Minibinder design against a MoaD/ThiS family protein

The target is a MoaD/ThiS family protein from a Gemmatimonadaceae bacterium.

Target sequence: MITIELPRSLIGPNDKGTIVLQENFRTVGDAIRALETHTPAAIDSVLDERGNLRQHVNVFLNAENTRFLNGLDTPAPDGSRIFVIGAISGG

Starting binder sequence: PLTDAEYKALVELLVKELVRAPEASPEGYRRFLSAFERIAEATGSERTRANASALAEVVRAILRAMQ

Computed backbone of the complex, before any changes:
């Protein structure tokens, strides 16, 4: 089970900011990609067409910025909290 | 003054609050910006400074998008 926290600046006022995914994921990137079925518009705000984080998006795993770890390939242990922080793009 | 561990914990709290903020006002985001800038200036931890600086950049981008 992975909890993903998304700011209102990325997903709009009508969406929930917390998404709980019941699956296990190997990496932070796999967990974020699973958002496609939950909030398809949010995934475009987080990842570009190449699957990389957009420039103004930061992803934290348990308070560590994944940019200083292994990026989206950072392991995401069960029970982790993933915080996505960025500006609204598009829209 | 805070210890490096306390600055790290403060960044963690501010990240949570930033993500969960119920208001998207420019004034609210300016408070977050100021907090991250002060942490980046004050902390002795290179990683905490880099994180706080990166978060300040994110908040600046949010503020630009709100104009």
């Amino acid at each position: 089970m992975i909890t993903i926290e998304l700011p209102r600046s990325l997903i709009g006022p009508n969406d929930k900011g917390t998404i709980v995914l019941q699956e296990n994921f190997r990496t932070v990137g796999d967990a974020i990609r699973a958002l496609e079925t939950h909030t398809p518009a949010a995934i475009d705000s987080v990842l570009d067409e190449r699957g990389n984080l957009r420039q103004h998006v930061n992803v934290f795993l348990n308070a560590e910025n994944t940019r200083f770890l292994n990026g989206l390939d950072t392991p995401a242990p069960d029970g982790s909290r993933i915080f996505v922080i960025g500006a609204i793009s598009g829209g | 003054p805070l210890t490096d561990a306390e600055y790290k914990a403060l960044v963690e709290l501010l990240v949570k609050e930033l993500v969960r903020a119920p208001e998207a006002s420019p004034e609210g985001y300016r408070r977050f910006l100021s907090a991250f800038e002060r942490i980046a200036e004050a902390t002795g931890s290179e990683r905490t400074r880099a994180n706080a600086s990166a978060l300040a950049e994110v908040v600046r981008a949010i503020l630009r998008a709100m104009q």

All structures and binding changes described here are computational predictions, not experimental observations.

1. The predicted effect of I62T, in the binder's third helix, is about neutral for binding. I62 rests against target S9, G86 and A87, whereas the smaller, more polar threonine touches target I88. Elsewhere, binder N51 gives up its contact with target F68 and gains hydrogen bonds to the backbone of target A63 and N65. These gains and losses may roughly cancel, and the starting design remains the best design so far.

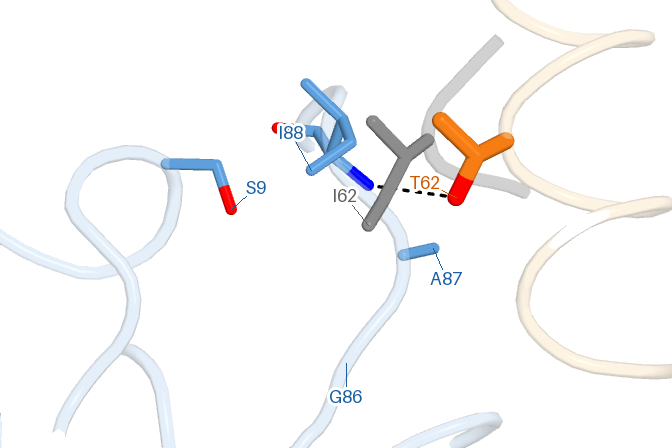
I62T near target S9, G86, A87 and I88, with the old side chain in gray, the new one in orange and target residues in blue. In every panel, a dashed line is a polar contact in that particular model; the description keeps to bonds found in a majority of the models.

2. Relative to the best design so far, N51I is predicted to make a poorer binder. N51, in the third helix, lies against target F60 and F68. Isoleucine might seem a natural partner for these aromatic rings, but the variant cannot be placed reliably on the target. A possible reason is that the site also presents polar backbone groups, with which asparagine can hydrogen bond and an isoleucine side chain cannot. N51 stays.

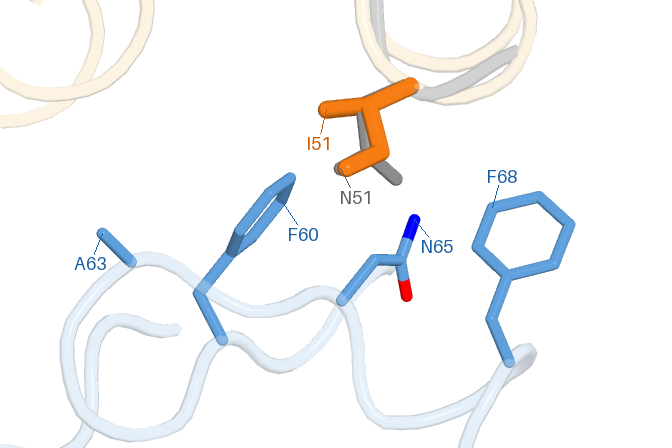
N51I laid onto the earlier design's pose, near target F60, A63, N65 and F68.

3. Once R47S is introduced, the modelled interaction with the target weakens. R47, in the binder's third helix, forms a salt bridge with E64 in a target loop. Serine is uncharged and much shorter, so it cannot reproduce that pairing. The variant has no dependable binding position, which suggests that the salt bridge helps to locate the helix. R47 is retained.

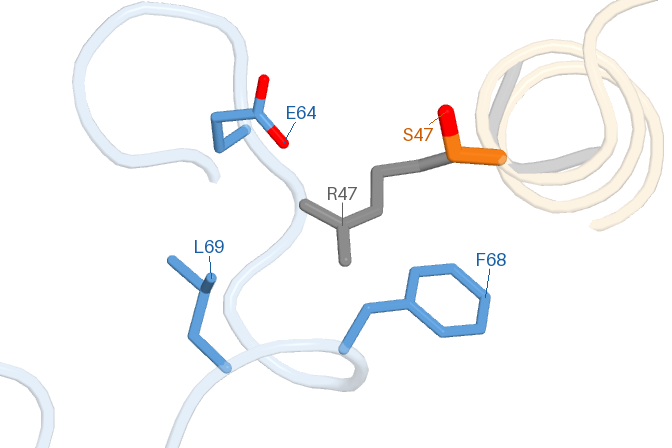
R47S laid onto the earlier design's pose, near target E64, F68 and L69.

4. As a result of V58L, predicted affinity decreases. V58, in the third helix, sits against I85 and G86 on a target strand. Leucine is also hydrophobic but reaches farther, and it may be too long for a spot so close to the target backbone. That explanation is tentative, because the variant's position on the target is uncertain. The replacement is dropped.

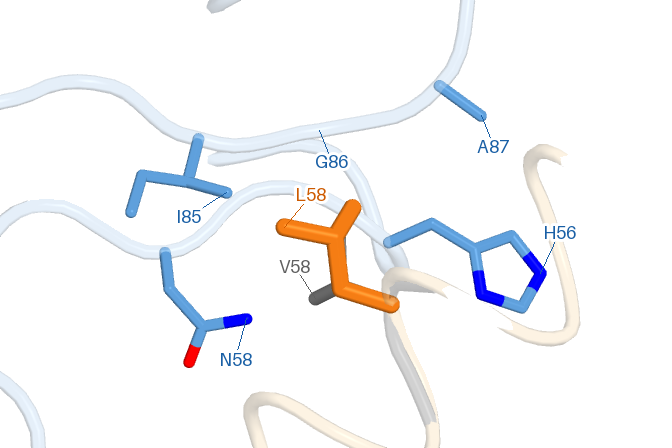
V58L laid onto the earlier design's pose, near target N58, I85, G86 and A87.

5. The predicted effect of N51I with V58H is unfavorable for binding. These third-helix replacements remove the asparagine beside target F60 and F68 and put a bulky, polar ring where valine meets target I85 and G86. No trustworthy arrangement of the complex emerges. Since N51I already causes a loss alone, the contribution of histidine is unknown beyond its failure to rescue the variant. Neither is kept.

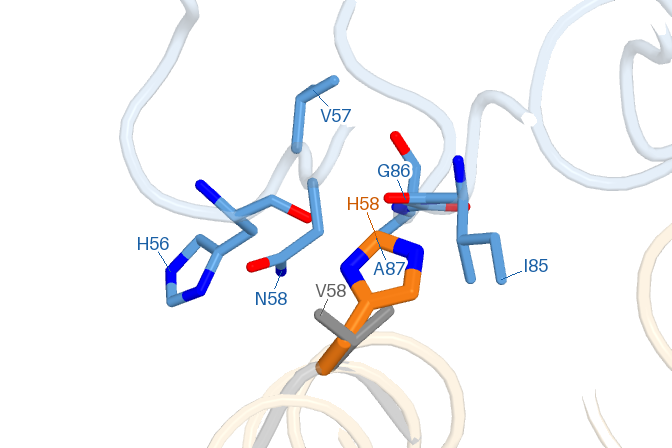
V58H laid onto the earlier design's pose, near target N58, I85, G86 and A87.

6. Relative to the best design so far, K16E gives a roughly equivalent binder in the prediction. K16, in the first helix, leans on target F83. Glutamate preserves that contact and adds a salt bridge with target R81. The new pairing brings no clear benefit, perhaps because the cost of taking both charges partly out of water offsets their attraction. The starting design stays in place.

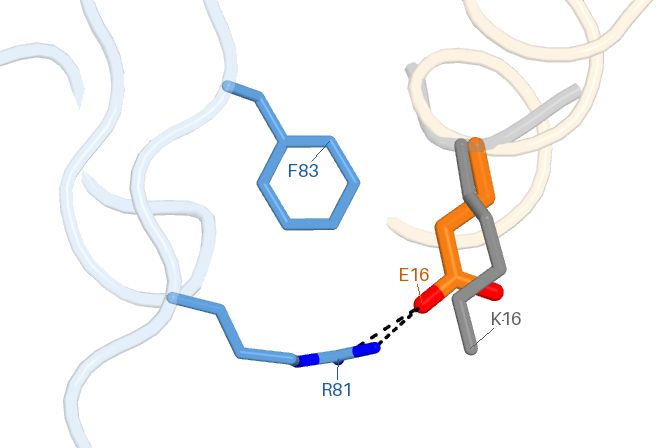
K16E beside target R81 and F83.

7. Once K16R and A54S are introduced, the predicted interaction strengthens. In the first helix, R16 keeps the lysine's contact with target F83, although its positive charge lies close to that of target R81. In the third helix, A54 only grazes target N58, whereas S54 hydrogen bonds to target N65 and lies against F68.

Binder N51 trades its contact with target F68 for one with E64 and a hydrogen bond to the A63 backbone. Binder E12 picks up target N62, while binder V15 and L55 lose touch with target I85. Serine's small hydroxyl group looks well suited to the polar target loop, but the two replacements are not tested separately, so neither can take the credit. Both are carried forward in the new best design so far.

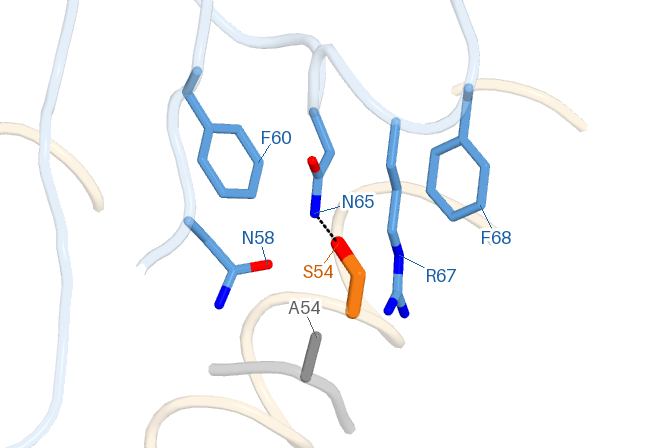
A54S among target N58, F60, N65, R67 and F68.

8. As a result of E12D and A65F, computed affinity decreases. In the first helix, E12 contacts target N62, and the shorter aspartate meets A63 instead. Near the end of the third helix, A65 just brushes target A87, while the larger phenylalanine reaches S89. Binder V19 also loses target L6, and binder N51 loses its hydrogen bond to the target A63 backbone. These losses may outweigh the added aromatic contact, though this variant cannot show which replacement is responsible. Both are dropped.

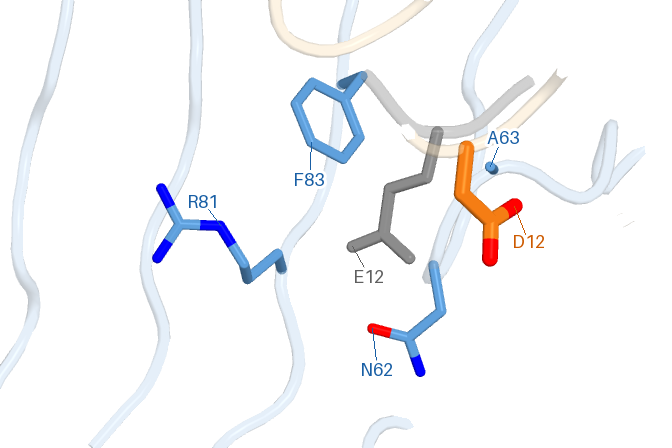
E12D, in the variant that also carries A65F, near target N62, A63, R81 and F83.

9. The predicted effect of E12D alone is unfavorable for binding. Aspartate again exchanges target N62 for A63, and binder V15 regains its contact with target I85. The replacement is therefore enough to cause a loss without A65F. With the charge unchanged, the likely difference is reach, as glutamate's extra methylene group lets it extend farther across the target surface. E12 stays.

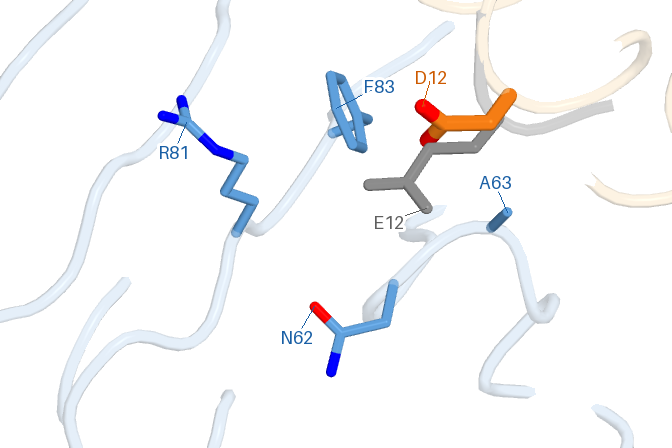
E12D alone, near target N62, A63, R81 and F83.

10. Relative to the best design so far, V19L is expected to make an about equally good binder. V19, in the first helix, nestles among target E5, L6, P7, F83 and I85, and leucine keeps all of these except L6. Binder N51 gains target F60, while binder L18 loses target I85 and binder I62 loses target A87. This largely hydrophobic patch seems to accept the larger side chain without rewarding it, and V19 is retained.

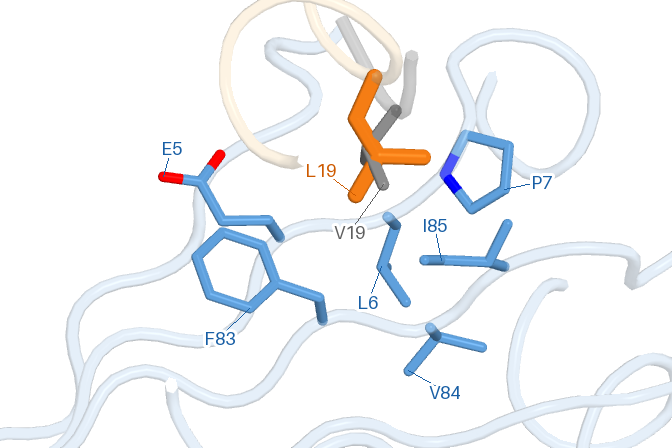
V19L among target E5, L6, P7, F83 and I85.

11. Once I62R is introduced, the modelled interaction strengthens. I62 rests on target G86 and A87, near the target's C-terminal tail. Arginine lies against target I85 and hydrogen bonds to the G86 backbone. It plausibly suits this spot because its long stem can cover nonpolar surface while its tip donates a hydrogen bond to exposed backbone. Binder V11 also gains target A63 and binder E12 gains target F83, while binder V58 loses target N58. R62 joins R16 and S54 in the best design so far.

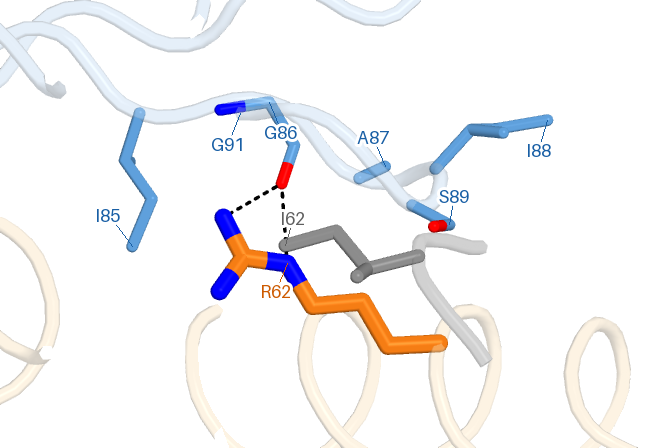
I62R beside target I85, G86, A87 and I88.

12. As a result of R62Q, predicted affinity decreases. Glutamine makes only a glancing contact with target A87, giving up both the contact with I85 and the hydrogen bond to the G86 backbone. A new contact between binder N51 and target F60 does not make up the difference. Polarity alone appears insufficient here, and arginine's length or charge probably matters. R62 stays.

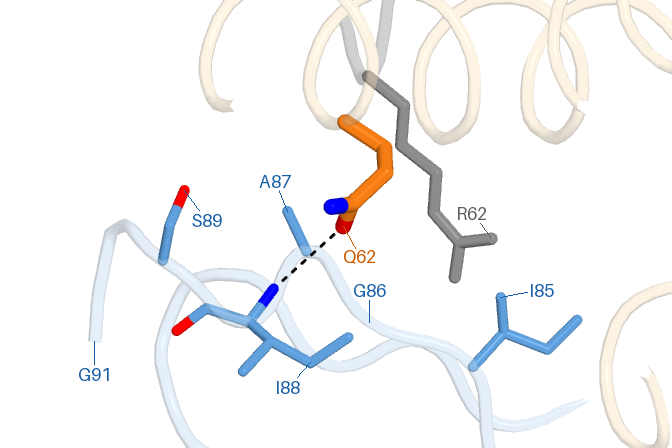
R62Q near target I85, G86 and A87.

13. The predicted effect of E12L with R47H is unfavorable for binding. In the first helix, L12 keeps the glutamate's contacts with target N62 and F83 but loses A63. In the third helix, H47 scarcely reaches target E64, with which arginine forms a salt bridge. Binder K8 loses its own salt bridge to E64, and binder L18 and V58 both lose target I85. Leaving E64 without these positive partners is a plausible cause, consistent with R47S, but the effects of the two replacements cannot be separated. Neither is adopted.

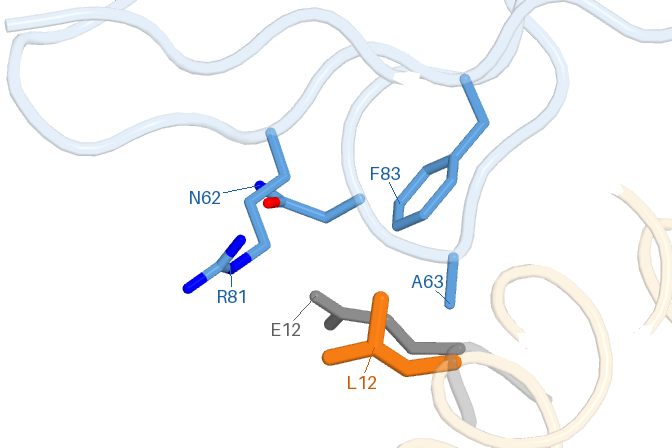
E12L near target N62, A63, R81 and F83.

14. Relative to the best design so far, L55S is predicted to make a much poorer binder. L55, in the third helix, lies against target F60. With serine there, the model finds no convincing way to seat the binder. One possibility is that a hydroxyl group is poorly accommodated beside the aromatic ring, where it may lack a hydrogen-bond partner. The replacement is dropped.

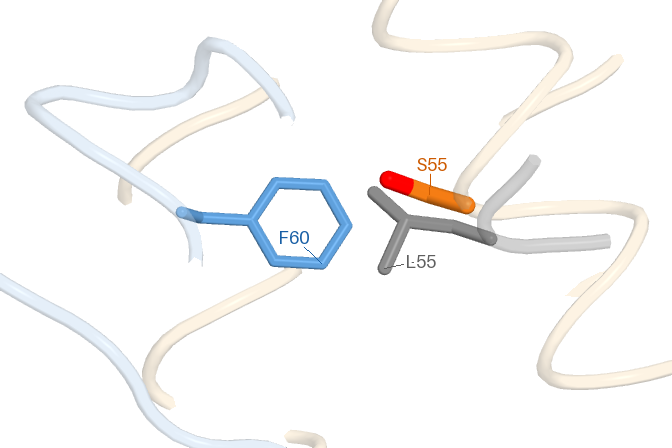
L55S laid onto the earlier design's pose, beside target F60.

15. Once V15Y and V58T are introduced, the predicted interaction weakens sharply. V15, in the first helix, fits against target F60 and F83, and V58, in the third, contacts target I85 and A87. Tyrosine adds considerable bulk between the aromatic rings, while threonine puts a hydroxyl group against a nonpolar surface. Either could be disruptive, but the variant's placement is too uncertain to tell. Both valines stay.

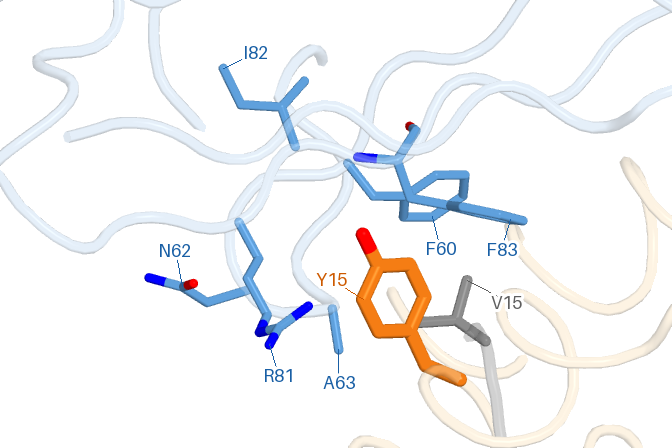
V15Y laid onto the earlier design's pose, near target F60, A63, R81 and F83.

16. As a result of L55G, computed affinity increases greatly. Leucine sits against target F60, which glycine, having no side chain, hardly touches. Binder E12 now lies against target R81 and forms a salt bridge with it, and binder V58 regains target N58. Meanwhile, binder K8 loses its salt bridge with target E64, binder L18 loses target I85, and binder V19 loses target F83.

Removing the side chain may let the helices settle differently over F60 without introducing serine's hydroxyl group. Still, the contacts do not fully explain so large a gain, especially as glycine usually destabilizes helices. G55 is carried forward in the new best design so far.

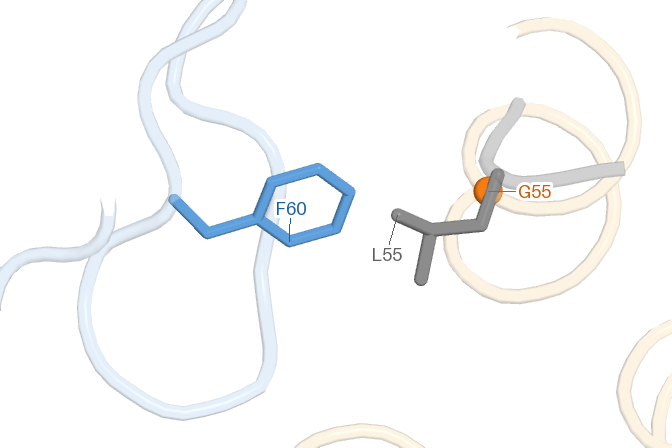
L55G beside target F60.

17. The predicted effect of Y7L with V15A is unfavorable for binding. Both lie in the first helix, where position 7 has no consistent target contact as either tyrosine or leucine. A15 still touches target F60 and F83, though with a smaller side chain than valine's. Binder K8, R16 and L18 gain contacts with target A63, E5 and I85, respectively. In the third helix, V58 loses target I85, A61 loses target A87, and R62 loses its hydrogen bond to the target G86 backbone. Either replacement could be shifting the helices, and neither is kept.

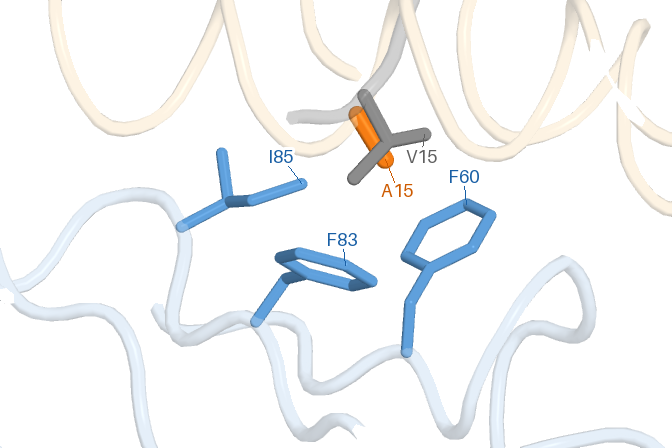
V15A near target F60, F83 and I85.

The best design overall is variant 16, which carries K16R, A54S, L55G and I62R. It is predicted to bind far better than the starting design, and its interface is modelled with confidence.

Final binder sequence: PLTDAEYKALVELLVRELVRAPEASPEGYRRFLSAFERIAEATGSERTRANASSGAEVVRARLRAMQ

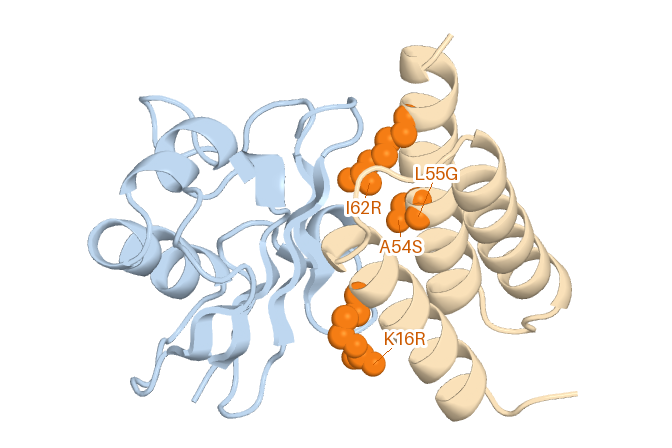
The final complex, with the target in pale blue, the binder in pale orange and the side chains that differ from the start as orange spheres.

For this target, the predictions favor compact hydrophobic side chains over the strand surface formed by target F60, F83 and I85. Binder V15, V19 and V58 fill that role. Leucine is tolerated at 19 but unfavorable at 58, and both larger and smaller residues at 15 appear only in paired replacements with poorer predicted binding. At 55, facing target F60, glycine is strongly favored over leucine, and serine is strongly disfavored.

Around this center, the predictions favor polar side chains with the reach to meet their partners. Binder E12 pairs with target R81, R47 with target E64, and the unvaried R20 with target E5, while R62 hydrogen bonds to the target G86 backbone. Binder N51 and S54 hydrogen bond to target N65 and lie against F68, although the benefit of S54 is seen only together with R16, which rests on target F83. The changes to avoid are shortening E12, R47 or R62 and replacing N51 with a hydrophobic residue such as isoleucine.